# Fitting an antibody to the helical face of UPF0147 protein JW754_03795

This site on UPF0147 protein JW754_03795 mixes an exposed tryptophan and aliphatic side chains with charged and polar groups. A binder has to cover the greasy surface while replacing the hydrogen bonds that nearby polar groups make to water. All structures and outcomes here are computed predictions, not measurements.

Target sequence: MTDKVKEAIELLEGILNDRGVPRNIKSSIEESMSTLNDPEESENVKLSTVISILDDASNDPNISLYARTKMWDVVSKLEELNR

Starting antibody Fv: VH: QVQLVQSGAEVKKPGSSVKVSCKASGGSIIDSKISWVRQAPGQGLEWMGWIVPLFGYANYAQKFQGRVIITADESSNTAYMELNSLKSEDTAVYYCAKEPLIVLPDGTEQFSNFIDIWGQGTMVTVSS VL: DIVLTQTPLSLPVSLGDQASISCRSSQSLLRSDGSNRLHWYLQKPGQSPKLLIYKASNRFSGVPDRFSGSGSGTDFTLKISRVEAEDLGVYFCSQTFTTLSITFGAGTKLELK

Backbone model:
Amino acid sequence: MTDKVKEAIELLEGILNDRGVPRNIKSSIEESMSTLNDPEESENVKLSTVISILDDASNDPNISLYARTKMWDVVSKLEELNR
Amino acid sequence: QVQLVQSGAEVKKPGSSVKVSCKASGGSIIDSKISWVRQAPGQGLEWMGWIVPLFGYANYAQKFQGRVIITADESSNTAYMELNSLKSEDTAVYYCAKEPLIVLPDGTEQFSNFIDIWGQGTMVTVSS
Amino acid sequence: DIVLTQTPLSLPVSLGDQASISCRSSQSLLRSDGSNRLHWYLQKPGQSPKLLIYKASNRFSGVPDRFSGSGSGTDFTLKISRVEAEDLGVYFCSQTFTTLSITFGAGTKLELK
């Protein structure tokens, strides 16, 4: 497990612990955790998959402004890791 | 229908700052996603960042983090891009550009994730 | 970082020729919803860019049907069936794999001769 994957897990755990994030978004995060923990996947595929899942969640027209900007902040940090 | 009109050309000295304006007409900027893109002479396009004024949320390309500030003013229907600590390499045409909202069949709206309207560009020249 | 590589960088043509421009991405631009987040713009001399094709293959409103886009994943192509004088300029591919960032290819100059 690389430092990048470890940092990604910490960011996702921050979302899971945030009471302002709705349950359906947290379900998407749990799916992302499975991807990050897959020993057969490359680091780049893990990070790009998680980024895609969170970006989709951020575009849900029915989520609150708080949850949307939270998602955008995390996607931005994950994009920086995936450089 | 919607038009983006930018402020006029500027000549700046190294180390100074520039603030380019982008005024919308024929529609409101509040529910738009406004990007800033620059083009150095004879070069390609370089994305700098965007703002969604409705949310007061701006995102920046890493290259410009810490030097660029993108803002919007709903009352004047205008977006701004400020670039600080100018260098000769910052000589470029600066464009503002917007993404449309797409109305889905159920009546909800989302950003398109493409740019449909560009401003006319603002030449910024940085020289001593 | 997602890198877009356009080929050729310069494409000399005669009016009436078919033209083909390639854009290759360093990673797949295909999303789980089946869309490819790759777009094409034309910048005519002295003008701002204009959108031609969005999401790989969709012609934007008002774009003539001689323009078509194709491809998926990492390899994309823009075709012009019969080049007209108004089509001359620089063509850029662009990616928006996420909502947050945009990358452009270096451009392909379509020019006479």

Numbering is sequential along each chain. Binder residues are marked VH or VL, and unmarked residues are the target's.

Initially, VH Trp50, VH Phe55 and VH Tyr57 in CDR-H2 join VL Leu100 in CDR-L3 around Trp72. VL Arg31 in CDR-L1 forms salt bridges with Asp55 and Asp56. Each variant is built on the current lead, beginning with this design.

## VH Y57F

For this variant, predicted affinity falls sharply. VH Tyr57 lies against Thr69 and Trp72 and hydrogen-bonds to Asp73. Phenylalanine lacks only the hydroxyl, yet the variant cannot be placed reliably, which suggests that this hydrogen bond matters. The tyrosine stays.

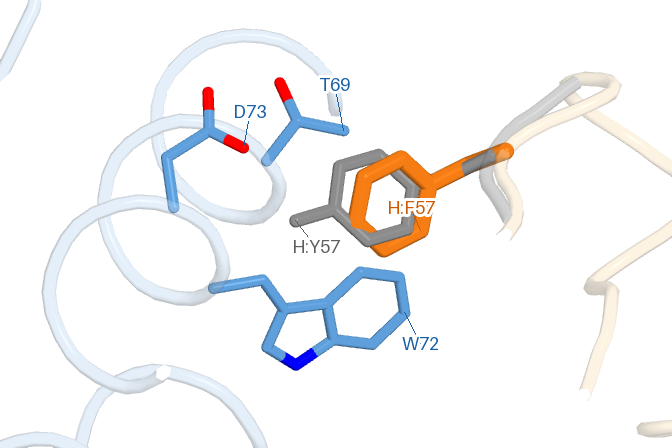
VH Y57F overlaid on the earlier pose near Thr69, Trp72 and Asp73, with the old side chain gray, the new orange and target residues blue. These views use one predicted model apiece and draw its polar contacts as dashes; some don't hold up in repeat predictions, and the text doesn't count them.

## VH E109L; VL T98S, L100V

According to the model, these edits greatly decrease binding. VL Thr98 hydrogen-bonds to Glu79, VL Leu100 covers Trp72, Val75 and Ser76, and VH Glu109 in CDR-H3 grazes Pro61. Trimming both VL side chains may loosen the fit, but no dependable structure emerges. The edits are dropped.

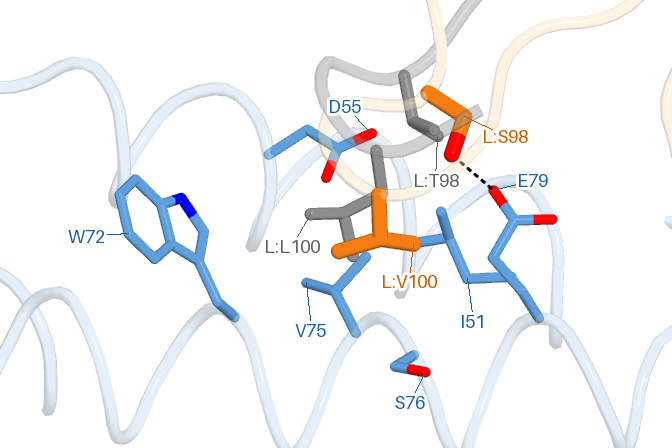
VL L100V and T98S near Trp72, Val75 and Glu79.

## VH F55W, N59L; VL T99V, S101K

There is reason to expect much weaker binding from this set. VL Thr99 hydrogen-bonds to Asp55 and Asn59, and valine offers a similar shape without the hydroxyl. Tryptophan may also crowd the spot VH Phe55 occupies against Leu65, Arg68 and Trp72. The docking is uncertain, and the current lead stands.

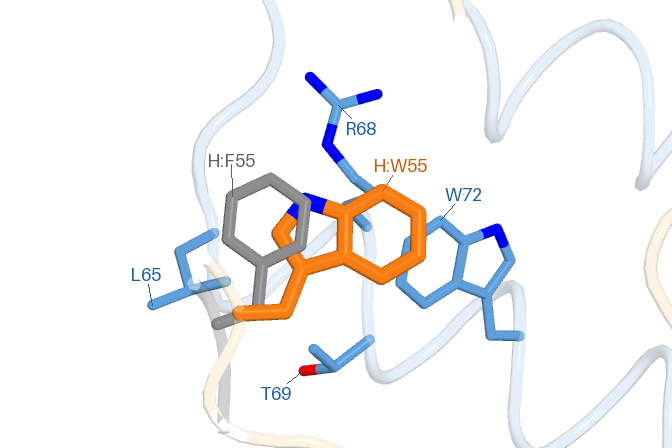
VH F55W overlaid on the earlier pose near Leu65, Arg68 and Trp72.

## VH Y57V, E109Y; VL R31M, L100Y

Swapped into the current lead, these edits severely impair predicted binding. Methionine cannot form the salt bridges of VL Arg31, and valine lacks the ring and hydroxyl of VH Tyr57. Either loss could explain why no convincing complex forms. Nothing is kept.

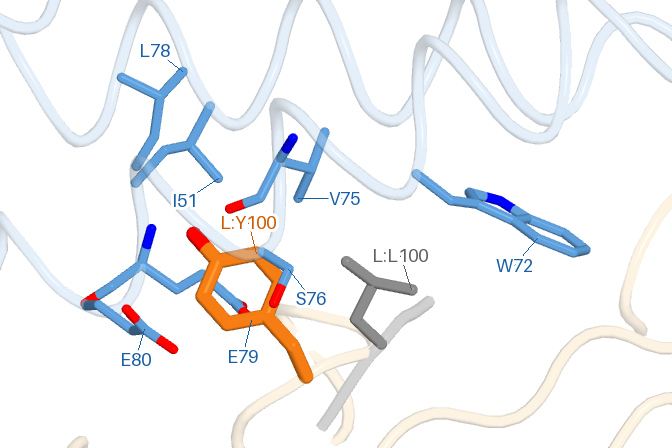
VL L100Y overlaid on the earlier pose near Trp72, Val75, Ser76 and Glu79.

## VH N113H

This variant outperforms the current lead in predicted binding and replaces it. VH Asn113 in CDR-H3 has no consistent target contact, whereas histidine just reaches Asn59. So faint a contact does not clearly explain the gain.

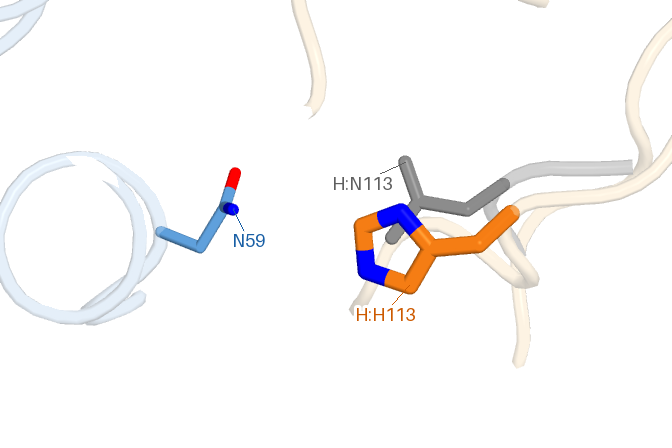
VH N113H beside Asn59.

## VL L100F

Modelled binding deteriorates greatly after this edit. Phenylalanine meets Trp72, Val75 and Ser76 just as leucine does, and VH Val52 even gains contact with Trp72. The contacts do not explain the loss, though a flat, rigid ring may fit less comfortably than a branched chain. Leucine stays.

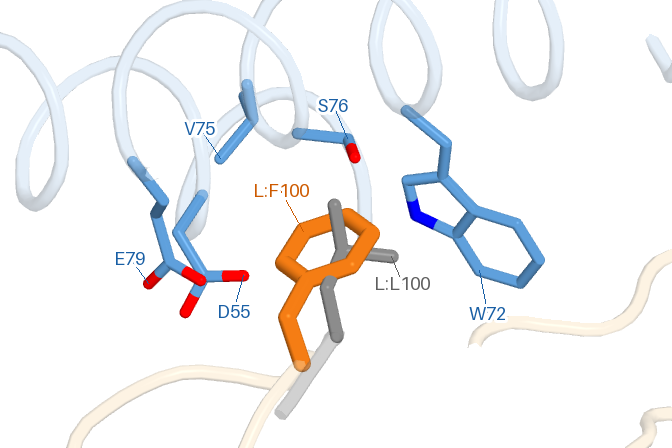
VL L100F against Trp72, Val75 and Ser76.

## VH F55D, N59Q; VL T98R

Predicted affinity falls steeply for this variant. Aspartate puts a charge where VH Phe55 covers Leu65 and Trp72, plausibly at a high cost in lost hydration. Arginine replaces the threonine bonded to Glu79. Without a trustworthy structure the cause stays open, and the set is discarded.

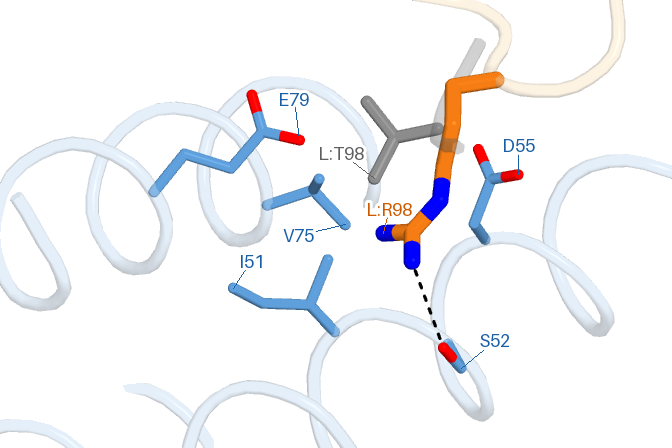
VL T98R near Ile51, Ser52, Asp55 and Glu79.

## VH F55V; VL T99Y, L100Y, S101R

The model indicates that these edits greatly decrease binding. Three consecutive CDR-L3 residues grow, including VL Thr99, bonded to Asp55 and Asn59, and VL Ser101, bonded to Glu79. Crowding is plausible, as is harm from losing the VH Phe55 ring, but no clear binding mode appears. The current lead remains.

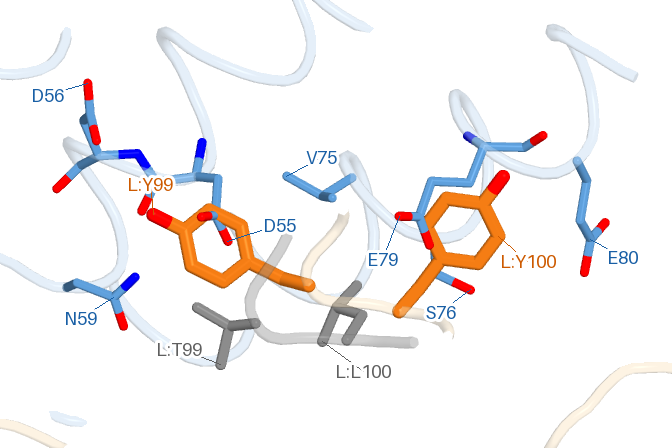
VL T99Y and L100Y overlaid on the earlier pose near Asp55, Asn59, Val75 and Glu79.

## VH F55W; VL R31E, S32G, L100I

Weaker binding is expected from this combination. Reversing the charge of VL Arg31 probably repels Asp55 and Asp56, and glycine removes the VL Ser32 hydrogen bond to Asp56. The antibody docks elsewhere, with VH Trp55 against Glu13 and Leu16 and VL Glu31 paired with Lys6. The variant is set aside.

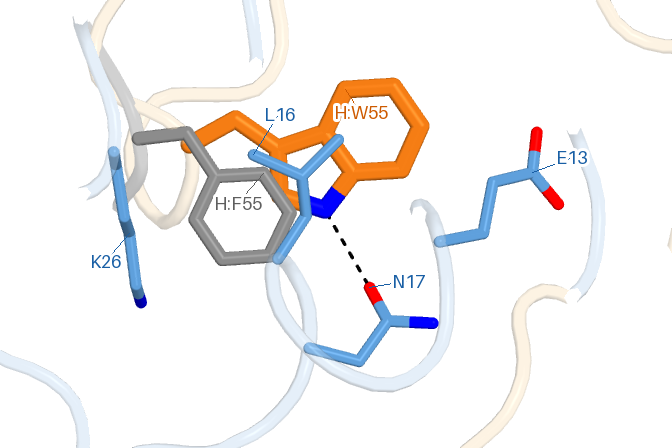
VH F55W near Glu13, Leu16 and Asn17, with the old binder overlaid on the new pose.

## VH F55L, E109L; VL T98V, L100M

Introduced together, these edits impair predicted binding. VH Leu55 no longer reaches Arg68, VL Met100 loses Ser76, and VL Val98 trades the Glu79 hydrogen bond for contact with Ile51 and Asp55. A salt bridge from VL Asp1 to Arg83 also disappears. These losses may outweigh a new bond from VH Thr108 to the Pro61 backbone. None of the edits carries forward.

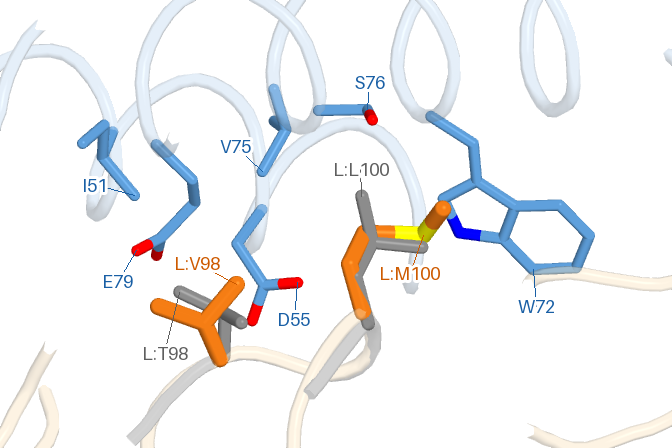
VL T98V and L100M near Ile51, Asp55, Trp72 and Val75.

## VH F55Y, T108S; VL T98R

This variant's predicted binding surpasses that of the current lead. VH Tyr55 keeps the ring contacts, adds Thr69 and hydrogen-bonds to Arg68, while VH Ser108 still rests on Pro61. VL Arg98 leaves Val75 and Glu79 to lie along Ile51 and hydrogen-bond to Ser52.

All three edits are kept, though none can be credited alone. VL T98R also appeared in a losing set, so an edit's companions matter when judging it.

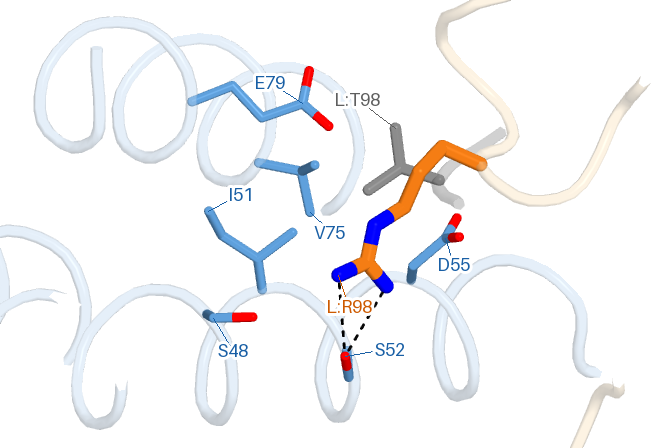
VL T98R near Ser48, Ile51, Ser52 and Glu79.

## VH Y55A, Q110R, F111Y

Computed binding deteriorates badly after these edits. Alanine removes the ring spanning Leu65, Arg68, Thr69 and Trp72, a likely cause. However, VH Phe111 also touches Trp72, and the variant's placement is too uncertain to separate the effects. The current lead holds.

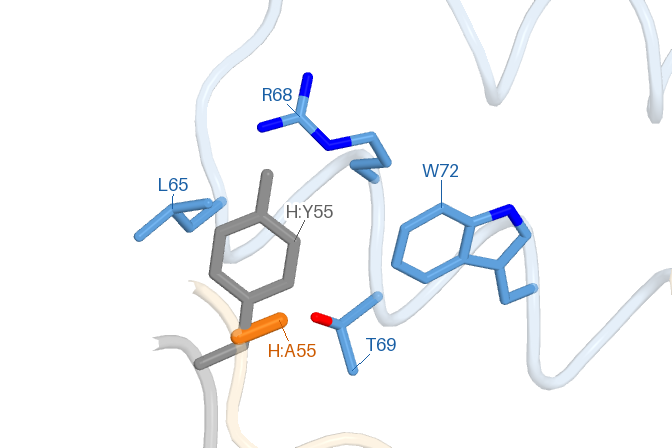
VH Y55A near Leu65, Arg68, Thr69 and Trp72.

## VH L104F, S108I; VL R98Y, T99N

Here predicted affinity drops far below that of the current lead. Both VH edits add bulk beside Pro61, while the VL edits alter residues bonded to Ser52, Asp55 and Asn59. Either region could be disrupted, and no reliable complex shows which. The edits are dropped.

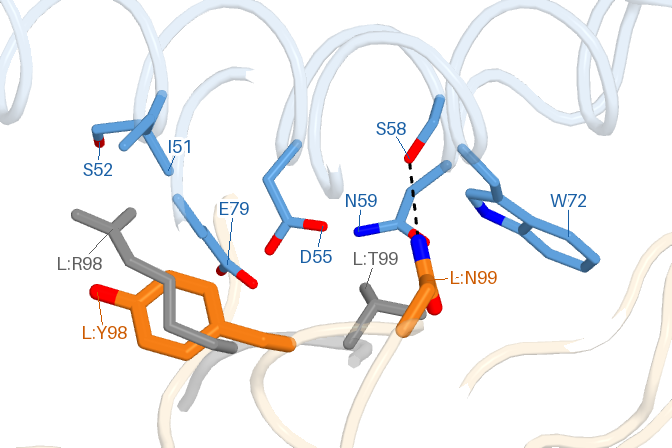
VL T99N and R98Y near Ser52, Asp55 and Asn59.

## VH Y57A, E109F, F111D; VL R98K

In the model, these edits decrease binding. The antibody shifts: VH Ala57 retains only Thr69, and VL Lys98 gives up Ile51 and Ser52. VH Phe109 gains Leu65 and VH Asp111 pairs with Arg68, but these contacts apparently cannot compensate. The current lead is unchanged.

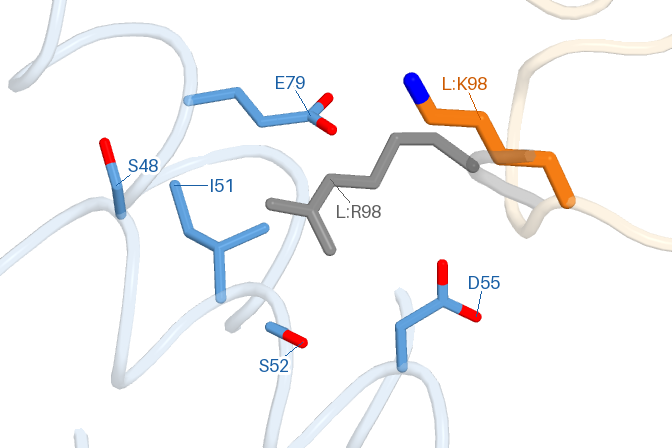
VL R98K near Ile51, Ser52 and Asp55.

## VH Y55F, S108T, E109Y

This set is expected to weaken binding. VH Phe55 loses the Thr69 contact and the Arg68 hydrogen bond, while the other edited positions keep their partners. That points to the tyrosine hydroxyl without isolating it. The set is not adopted.

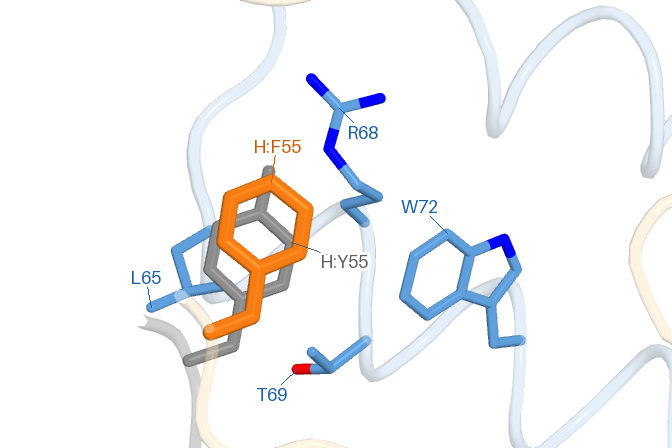
VH Y55F near Leu65, Arg68, Thr69 and Trp72.

## VH S108T, H113N; VL F97V, R98T

Placed in the current lead, these edits strongly impair modelled binding. VL Thr98 returns to Glu79, VH Asn113 loses touch with Asn59, and VH Phe111 comes off Trp72. VL Val97 skims Asp55 as phenylalanine does. Several small losses may add up, and the variant is discarded.

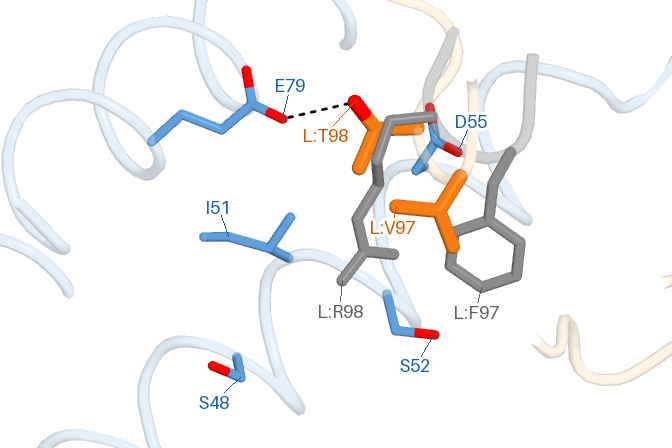
VL R98T and F97V near Ile51, Ser52, Asp55 and Glu79.

## VL T99S

This variant underperforms the current lead in predicted binding. Serine preserves the hydrogen bonds to Asp55 and Asn59 but loses contact with Trp72, suggesting that threonine's methyl group helps in this setting. The current lead stands.

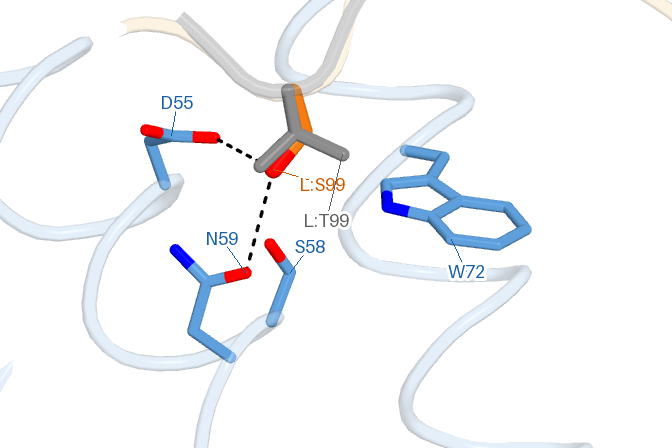
VL T99S near Asp55, Ser58, Asn59 and Trp72.

## VH D31N, E109Q, F114Y; VL T99S

Predicted binding improves after these edits, and all are kept. VL Ser99 again loses Trp72, VH Gln109 only brushes Pro61 and Arg68, and VH positions 31 and 114 make no lasting target contact before or after. The contacts do not explain the gain. Removing two negative charges may ease the approach to an acidic surface, but no variant isolates that effect.

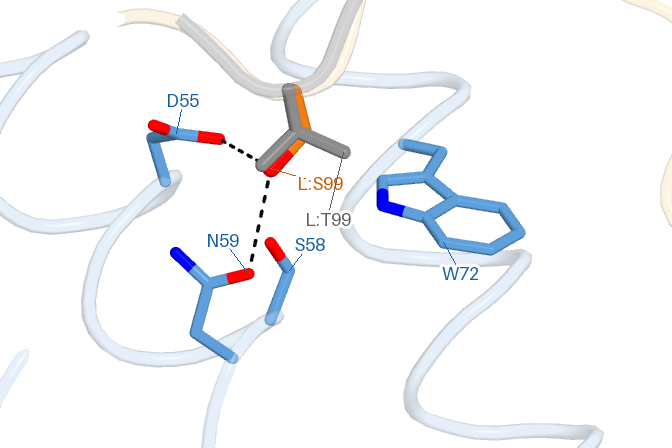
VL T99S beside Asp55, Ser58, Asn59 and Trp72.

## The resulting design

This last variant is the best overall, with far better predicted binding than the start and a confidently modelled interface. It carries VH D31N, F55Y, T108S, E109Q, N113H and F114Y, plus VL T98R and T99S.

Final sequence: VH: QVQLVQSGAEVKKPGSSVKVSCKASGGSIINSKISWVRQAPGQGLEWMGWIVPLYGYANYAQKFQGRVIITADESSNTAYMELNSLKSEDTAVYYCAKEPLIVLPDGSQQFSHYIDIWGQGTMVTVSS VL: DIVLTQTPLSLPVSLGDQASISCRSSQSLLRSDGSNRLHWYLQKPGQSPKLLIYKASNRFSGVPDRFSGSGSGTDFTLKISRVEAEDLGVYFCSQTFRSLSITFGAGTKLELK

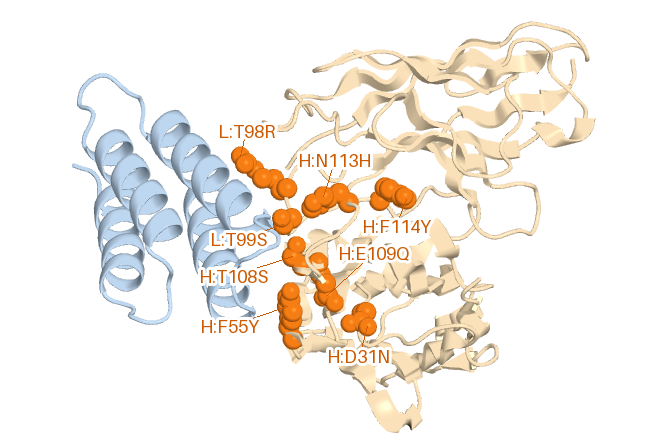
The final complex, with the target pale blue, the binder pale orange and side chains that differ from the start as orange spheres.

## What this target wants

The predictions favor a hydrophobic collar around Trp72, built from VH Trp50, Val52, Tyr55, Tyr57 and Phe111 together with VL Leu100. Tyrosine suits VH positions 55 and 57, probably because the ring covers nonpolar surface while the hydroxyl reaches Arg68 or Asp73.

Beside this collar, they favor a positive VL Arg31 facing Asp55 and Asp56, a long VL Arg98 along Ile51 and Ser52, and a small hydroxyl-bearing residue at VL position 99 for Asp55 and Asn59. Threonine wins the direct comparison there, although the best design carries serine.

The clearest things to avoid are removing the VH Tyr57 hydroxyl and putting phenylalanine at VL position 100. Combined edits also argue, less directly, against losing the ring at VH position 55, removing the positive charge of VL Arg31, or enlarging VL position 99.